# Reviewing a nanobody design against GlnR

The starting design is a 121-residue nanobody modelled against the bacterial HTH-type transcriptional regulator GlnR.

Target sequence: MSLSKITAHMVKIDPDMPLYSIGVVEDILGIPQRILRTYEEKGVIRPSRSDTNRRLYSQTDLSKIQYVHYLTHIKKVNLSGVKEIFDLLGKIPAEAREIILAESEQEIQALSEEKKKILHEGAEDIEKEILTK

Starting design: QVQLQESGGGLVQAGGSLRLSCAASRSLSINTTMNWYRQPPGMQRELVATIIVDNIAGYADSVKGRFTISRDRARNTVYLQMNSLKPEDTGVYYCNAVVTWAFAPDTYEYWGQGTQVTVSS

Computed backbone of the complex, before any changes:
Amino acid sequence: MSLSKITAHMVKIDPDMPLYSIGVVEDILGIPQRILRTYEEKGVIRPSRSDTNRRLYSQTDLSKIQYVHYLTHIKKVNLSGVKEIFDLLGKIPAEAREIILAESEQEIQALSEEKKKILHEGAEDIEKEILTK
Amino acid sequence: QVQLQESGGGLVQAGGSLRLSCAASRSLSINTTMNWYRQPPGMQRELVATIIVDNIAGYADSVKGRFTISRDRARNTVYLQMNSLKPEDTGVYYCNAVVTWAFAPDTYEYWGQGTQVTVSS
């Protein structure tokens, strides 16, 4: 249950190791679980499954989810556009990708707490237009 | 471009404590693994501690129970609390940030210049 118990054995943590339940991902990223499930349903994010068939996300999954949500929710890019952007990101140097990711996180963090709550609560309507098409 | 700046090193007697800090010049992406390495005199650099998102941490066996890595994302700073220090802990301690992106297998790393830790008997 505690994420801290998973790391006790290893000095180096594999960024692709499945560690986070869907509820923990929601807590970390502020993204509703229903949106997270939609990302899986649409093939954008493919989390691992536990022995009890619960979704488990990696650190790499968190970064991808956060950027997908930034593109869809803040930049209003539909999933087709997200996939094209991911193809382009795969062709640029890693340093440039890191800068792009960090800038997106900075923009998210600059939102006021009230604005973050409004976006979280209102995401369902936007999702129907962006994520279901 | 990110600069990582270590501080907090120095001379300490065995059994003592030090807290190292690593300040990043800007925030790094959530998919950034922060590491502490050390290089003992005349030896290869070795990984000591690692931390990922939600403060999940890993440690080399030689430092488990004595060292604690932590991160303050608001200050863009990672810490290494080193307790019960031994002469074997002597070396240059380096901060390292590794970014891995799921769509491309390449990585990008940032390194600090290091801070000297000397533990006398």
């Amino acid at each position: 249950m505690s994420l801290s118990k998973i790391t006790a054995h290893m000095v180096k943590i594999d960024p692709d190791m499945p560690l986070y339940s869907i509820g923990v991902v929601e807590d970390i990223l502020g993204i509703p679980q229903r949106i997270l499930r939609t990302y899986e349903e649409k093939g954008v994010i493919r989390p691992s499954r536990s022995d009890t068939n619960r979704r488990l996300y990696s650190q790499t999954d968190l970064s991808k989810i956060q950027y997908v949500h930034y593109l869809t929710h803040i930049k209003k890019v539909n999933l087709s556009g997200v996939k094209e952007i991911f193809d382009l990101l795969g062709k640029i140097p890693a340093e440039a990708r890191e800068i792009i990711l960090a800038e997106s996180e900075q923009e998210i963090q600059a939102l006021s707490e009230e604005k973050k709550k409004i976006l979280h609560e209102g995401a369902e309507d936007i999702e129907k237009e962006i994520l279901t098409k | 471009q990110v600069q990582l700046q270590e501080s907090g090193g120095g001379l300490v007697q065995a059994g003592g404590s030090l807290r190292l800090s690593c300040a990043a010049s800007r925030s790094l992406s959530i998919n950034t693994t922060m590491n502490w390495y050390r290089q003992p005199p005349g030896m290869q650099r070795e990984l000591v501690a690692t931390i990922i998102v939600d403060n999940i941490a890993g440690y080399a066996d030689s430092v488990k129970g004595r060292f604690t890595i932590s991160r303050d994302r608001a200050r863009n700073t990672v810490y290494l609390q080193m307790n019960s220090l031994k002469p074997e802990d002597t070396g240059v301690y380096y901060c390292n940030a590794v970014v891995t992106w799921a769509f491309a297998p390449d990585t990008y790393e940032y390194w600090g210049q290091g801070t000297q830790v000397t533990v006398s008997s």

Numbering runs sequentially along each chain, not by an antibody scheme. CDR1 lies against target Gln59, Ser63, Glu98 and Glu105. CDR2 covers target Ile13, Tyr20, Ile28 and Leu62, while CDR3 reaches target Phe86, Leu89 and Arg97. All structures and binding outcomes here are computed, not measured.

At each step a script mutates the parent sequence, the best design so far. Mutations carry forward only when predicted binding improves.

## Step 1: p.Thr100Arg

Thr100 in CDR3 rests on target Pro15. Swapping in arginine is predicted to leave a weaker binder. No reliable pose emerges, so contacts cannot explain why.

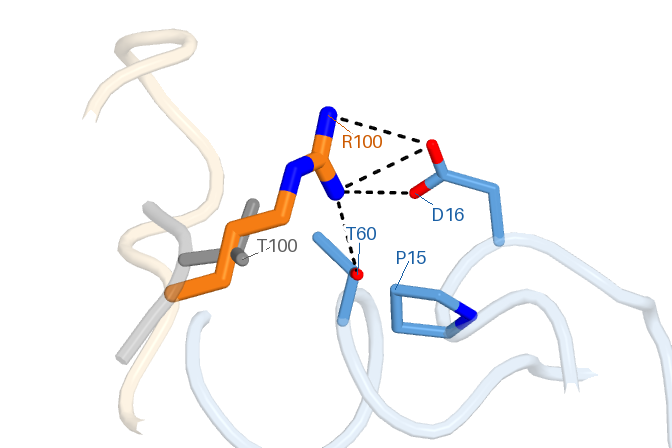
p.Thr100Arg near target Pro15, Asp16 and Thr60, with the old side chain gray, the new one orange and target residues blue. These views use one predicted model apiece and draw its polar contacts as dashes; the description keeps to bonds found in a majority of the models.

## Step 2: p.Thr33Glu

Thr33 in CDR1 hydrogen-bonds to target Gln59. The variant's predicted affinity comes out far behind the parent sequence. Its placement is uncertain, but the site may need threonine's short reach and hydroxyl.

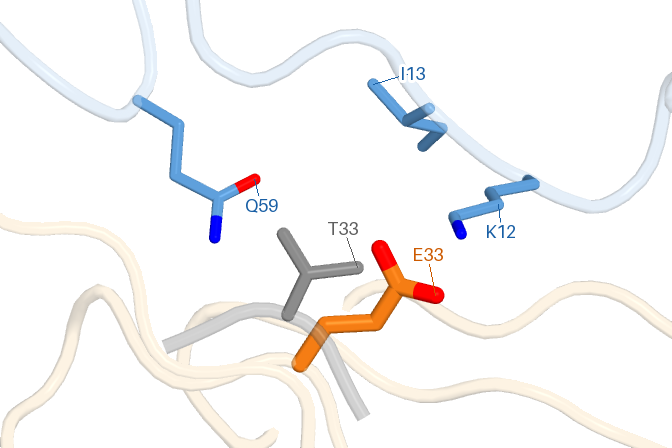
p.Thr33Glu near target Lys12, Ile13 and Gln59.

## Step 3: p.Val53Glu, p.Ile56Tyr and p.Phe103Asp

In CDR2, Val53 touches target Tyr20 and Leu62 and makes backbone hydrogen bonds to Tyr20 and Gln59, while Ile56 meets target Leu3, Leu19 and Tyr20. Phe103 in CDR3 lies against target Lys64 and Phe86. Modelled binding deteriorates, and no dependable pose is found. Placing acids on largely nonpolar surfaces is plausibly costly, though no mutation is isolated.

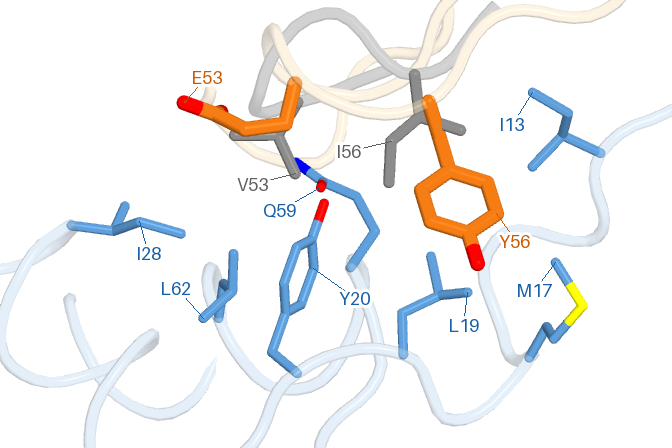
p.Ile56Tyr and p.Val53Glu near target Leu19, Tyr20, Gln59 and Leu62.

## Step 4: p.Val98Asp

Val98 in CDR3 has no lasting target contact. The model suggests that aspartate leaves recognition about unchanged. It finds no steady partner either, which probably explains the indifference.

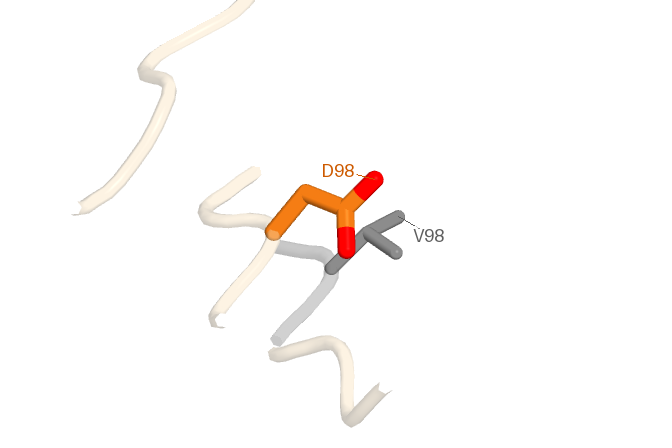
p.Val98Asp, with no target residue close enough to draw.

## Step 5: p.Thr33Gly, p.Gly58Ile and p.Tyr108Ile

Thr33 bonds to target Gln59, and Gly58 in CDR2 grazes target Thr7, Met10, Val11 and Ile13. Tyr108 in CDR3 touches target Ala94 and hydrogen-bonds to Glu95. These swaps are expected to leave a much weaker binder, with no trustworthy pose. Losing Thr33 again accompanies a steep decline, although the other mutations may contribute.

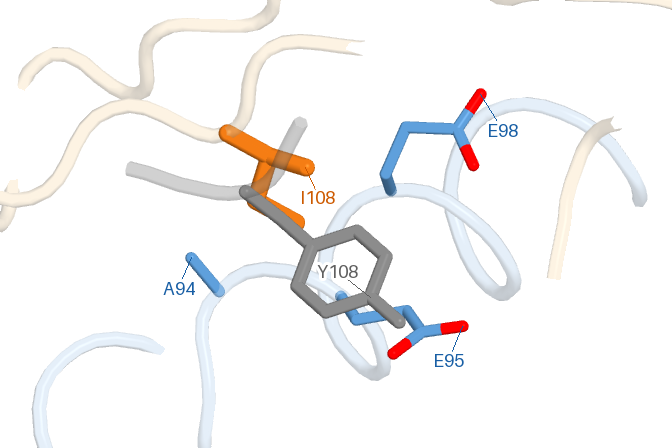
p.Tyr108Ile near target Ala94, Glu95 and Glu98.

## Step 6: p.Asp54Asn

Asp54 in CDR2 sits against target Ile28. The variant's computed affinity comes out ahead, making it the new parent sequence. Asn54 keeps Ile28 and adds target Tyr20. A neutral amide of similar size is probably easier than a carboxylate to bury against these hydrophobic residues.

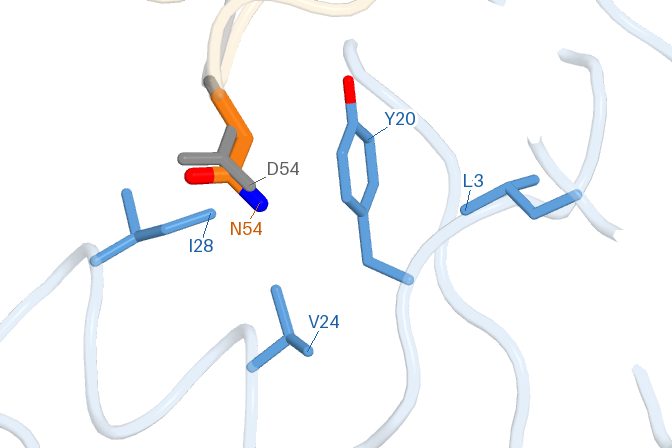
p.Asp54Asn near target Tyr20, Val24 and Ile28.

## Step 7: p.Tyr59Ala

Binder Tyr59 in CDR2 only brushes target Met10 and Val11. With alanine, predicted binding deteriorates. Those faint contacts persist, but Val53 loses target Gln59 and Asn54 loses target Tyr20. The ring may support the loop's position indirectly.

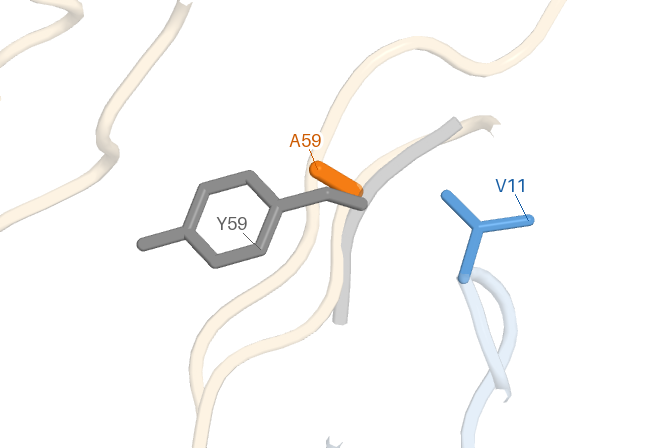
p.Tyr59Ala near target Val11.

## Step 8: p.Val99Arg

Val99 in CDR3 leans on target Glu98. The model suggests that arginine makes little difference to recognition. Arg99 forms a salt bridge with target Glu105, while Tyr108 trades its hydrogen bond to target Glu95 for one to the Ala94 backbone. The ion pair may barely repay the cost of shedding water.

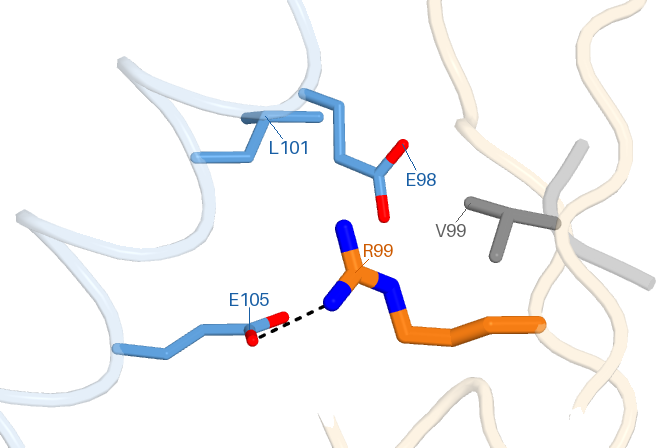
p.Val99Arg near target Glu98, Leu101 and Glu105.

## Step 9: p.Val53Pro, p.Gly58Asn and p.Tyr108Phe

Val53 bonds through its backbone to target Tyr20 and Gln59, Gly58 skims the target around Met10, and Tyr108 bonds to target Glu95. These replacements are predicted to leave a weaker binder. The pose shifts, and Pro53 and Phe108 make none of those hydrogen bonds. Proline lacks a backbone NH and phenylalanine a hydroxyl, so either could contribute, as could Asn58.

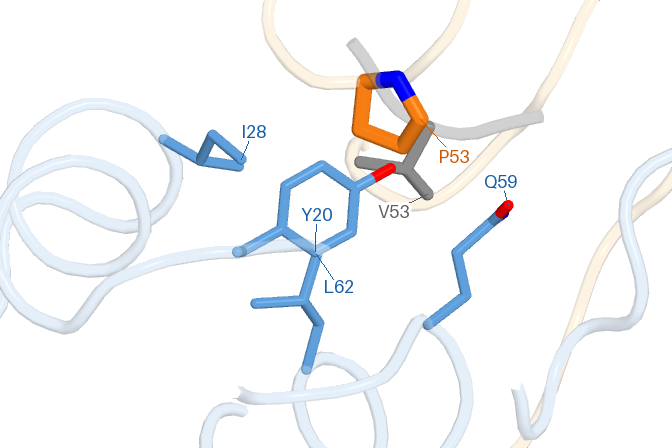
p.Val53Pro near target Tyr20, Ile28, Gln59 and Leu62.

## Step 10: p.Asn31Leu

Asn31 in CDR1 touches target Ser63. The variant's predicted affinity falls far behind the parent sequence. Leu31 adds target Leu62, but the binder shifts and Arg26 loses its salt bridge to target Glu98. A branched hydrophobic group probably keeps CDR1 from seating closely.

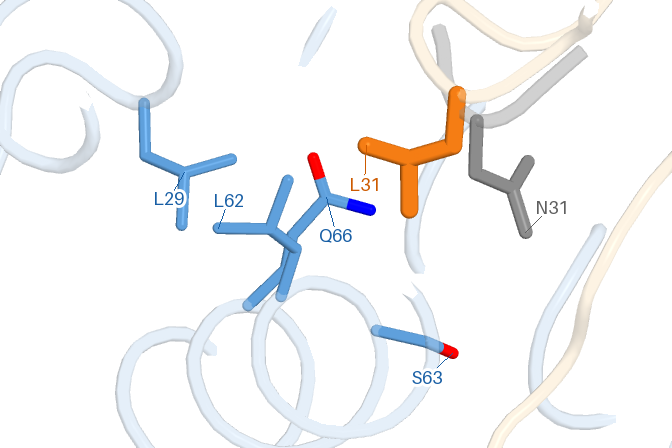
p.Asn31Leu near target Leu62, Ser63 and Gln66, with the old binder laid onto the new pose.

## Step 11: p.Ala102Ile

Ala102 in CDR3 meets target Thr60. With isoleucine, computed binding worsens. Ile102 also reaches target Ser63, Lys64 and Phe86, yet Ser29, Asn54 and Ile56 each lose a target contact. The extra bulk may lever the other loops away.

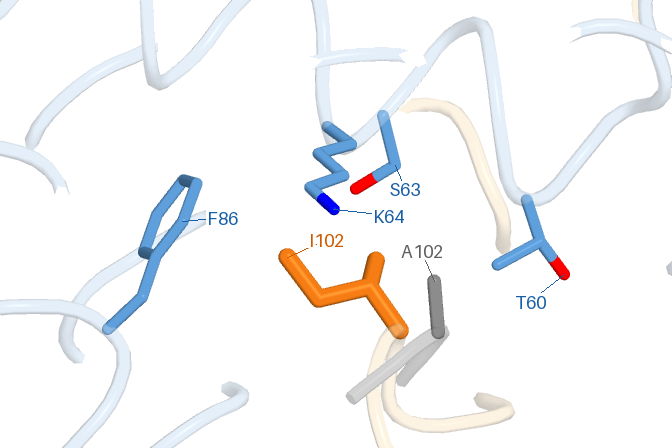
p.Ala102Ile near target Thr60, Ser63, Lys64 and Phe86.

## Step 12: p.Asp106Gly

Asp106 in CDR3 forms a salt bridge with target Arg97. The model suggests that glycine hinders recognition. Gly106 holds no steady contact, and CDR2 loses some packing. The charge pair likely anchors CDR3, which glycine may also loosen.

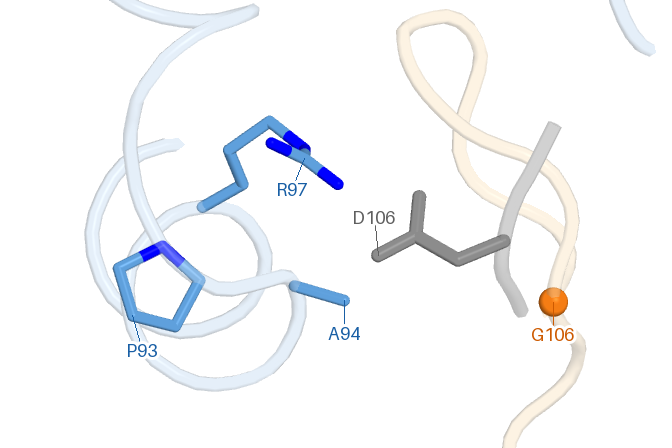
p.Asp106Gly near target Pro93, Ala94 and Arg97.

## Step 13: p.Thr100Ala

Thr100 still rests on target Pro15. Swapping in alanine is expected to leave an about equally good binder. Ala100 keeps that contact, suggesting that the threonine hydroxyl contributes little.

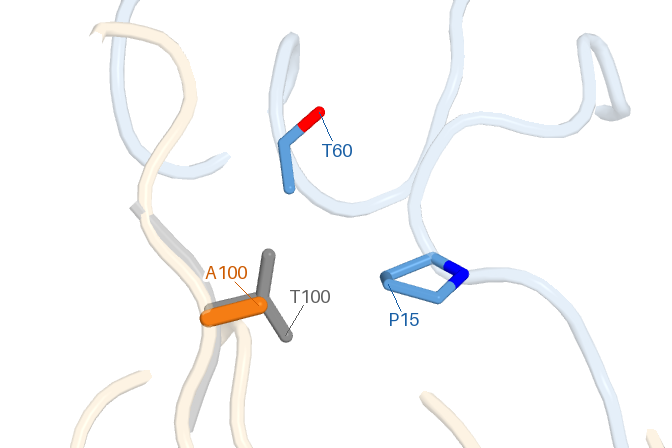
p.Thr100Ala near target Pro15 and Thr60.

## Step 14: p.Asn31Gly, p.Val98Asp and p.Thr100Arg

Asn31 touches target Ser63, Val98 has no steady partner, and Thr100 touches target Pro15. The triple variant's predicted affinity comes out ahead, and it becomes the parent sequence.

Gly31 makes a backbone hydrogen bond to target Gln59. Asp98 forms a salt bridge with target Lys12, and Arg100 forms one with target Asp16 while keeping Pro15. Tried singly before p.Asp54Asn, Asp98 is neutral and Arg100 unfavorable, so context seems to matter. Glycine may allow a closer approach that brings the charges together, but no mutation can take sole credit.

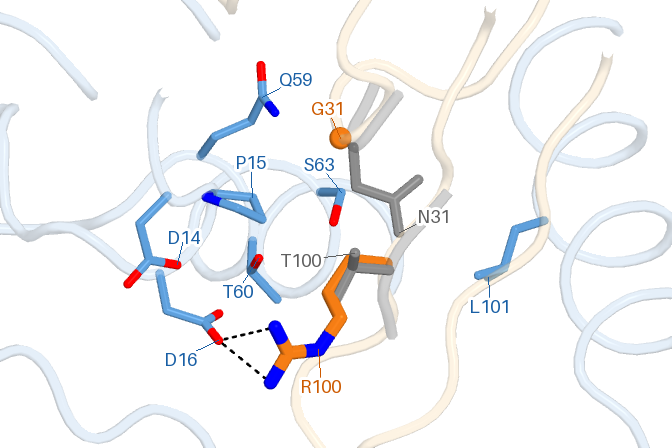
p.Thr100Arg and p.Asn31Gly near target Pro15, Asp16, Gln59 and Ser63.

## Step 15: p.Trp101Ile

Trp101 in CDR3 lies against target Leu89, Arg97 and Leu101. With isoleucine, modelled binding improves, and the mutation joins the parent sequence. Ile101 gives up Leu89 but adds target Glu98 and a backbone hydrogen bond to Arg97. Ser29 gains contacts with target Glu98, Ala102 and Glu105. The smaller hydrophobic side chain probably lets both loops settle against this helix.

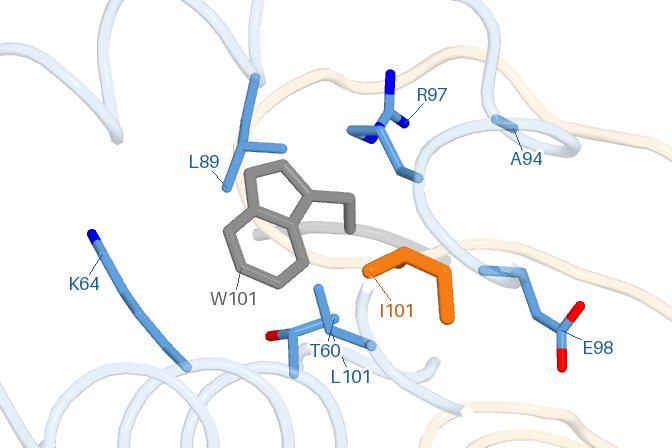
p.Trp101Ile near target Leu89, Arg97, Glu98 and Leu101.

## Step 16: p.Ser29Leu

Ser29 in CDR1 hydrogen-bonds to target Glu105 and, through its backbone, to Glu98, while touching Leu101 and Ala102. The model suggests that leucine severely hinders recognition. Leu29 keeps the packing but neither bond, and Arg26 loses its salt bridge to target Glu98. This acidic surface apparently needs a small polar partner.

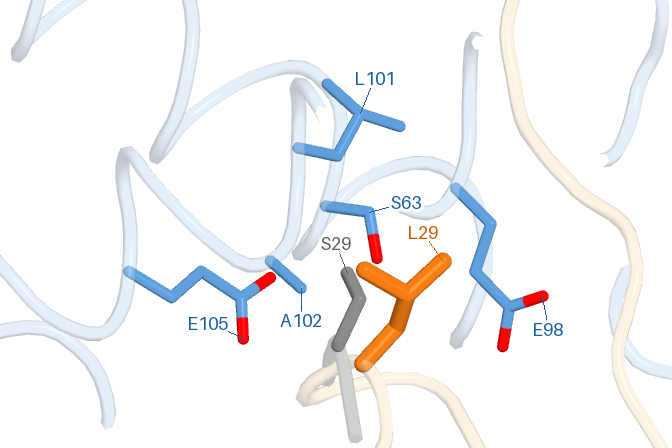
p.Ser29Leu near target Glu98, Leu101, Ala102 and Glu105.

## Step 17: p.Phe103Tyr, p.Tyr108Phe and p.Tyr110Phe

In CDR3, Phe103 nestles among target Lys64, Phe86, Leu89, Arg97 and Leu101. Tyr108 and Tyr110 touch target Glu95, with Tyr110 hydrogen-bonding to it. These swaps are predicted to leave a far weaker binder. Tyr103 loses Arg97 and Leu101, Phe108 stays on Glu95, and Phe110 has no lasting contact. Adding a hydroxyl in a greasy pocket and removing one beside a carboxylate could both hurt, but their effects are not separated.

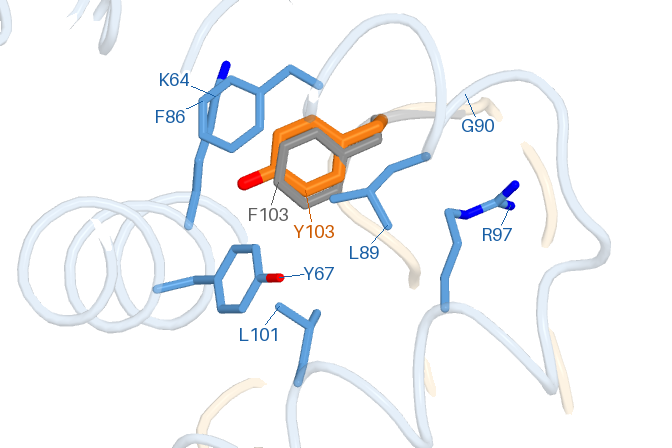
p.Phe103Tyr near target Lys64, Phe86, Leu89, Arg97 and Leu101.

## Step 18: p.Val53Pro

Val53 touches target Tyr20, Ile28, Gln59 and Leu62, with backbone hydrogen bonds to Tyr20 and Gln59. The variant's computed affinity comes out far behind the parent sequence. Pro53 retains only packing against Gln59 and Leu62, and CDR1 loses bonds to target Glu98. Proline's missing NH and rigid ring likely disrupt the backbone bonding, consistent with step 9.

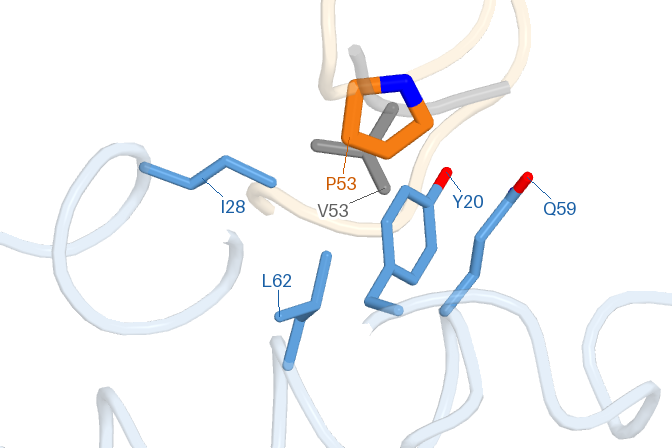
p.Val53Pro near target Tyr20, Ile28, Gln59 and Leu62.

## The resulting design

The best design comes from step 15 and carries p.Asn31Gly, p.Asp54Asn, p.Val98Asp, p.Thr100Arg and p.Trp101Ile. It is predicted to bind far better than the start, with a confidently modelled interface. Arg100 still touches target Pro15, though its salt bridge to Asp16 is absent from the final model.

Final design: QVQLQESGGGLVQAGGSLRLSCAASRSLSIGTTMNWYRQPPGMQRELVATIIVNNIAGYADSVKGRFTISRDRARNTVYLQMNSLKPEDTGVYYCNADVRIAFAPDTYEYWGQGTQVTVSS

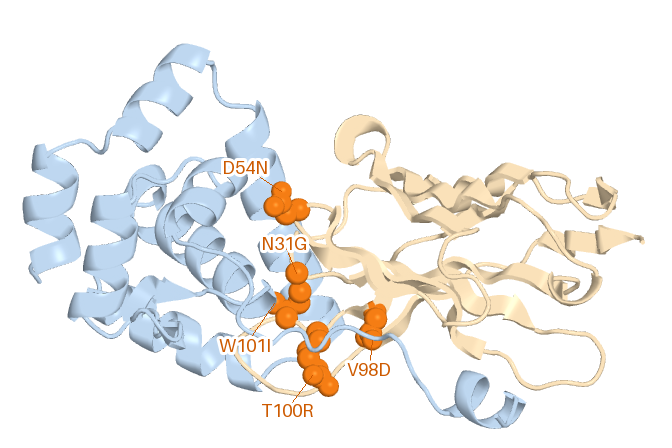
The final complex, with the target pale blue, the binder pale orange and side chains that differ from the start as orange spheres.

## What GlnR wants from a binder

The predictions favor compact residues that let the binder's backbone approach the target. Ser29 and Ile101 suit the helix bearing target Arg97 to Glu105, while Gly31, Thr33 and the Val53 backbone bond to target Gln59. Position 102 fares better as alanine than isoleucine, and position 54 as a neutral amide beside target Ile28.

The favored design fills the pocket at target Phe86 and Leu89 with Phe103 and offers the Tyr110 hydroxyl to target Glu95. It pairs Asp106 with target Arg97, Arg26 with target Glu98 and Asp98 with target Lys12. Positions 99 and 100 allow some variation, though arginine at 100 depends on context.

The predictions argue against leucine at binder positions 29 and 31, proline at 53, replacing Thr33, and trimming Tyr59 or Asp106. Extra local contacts are no gain when they displace the other loops.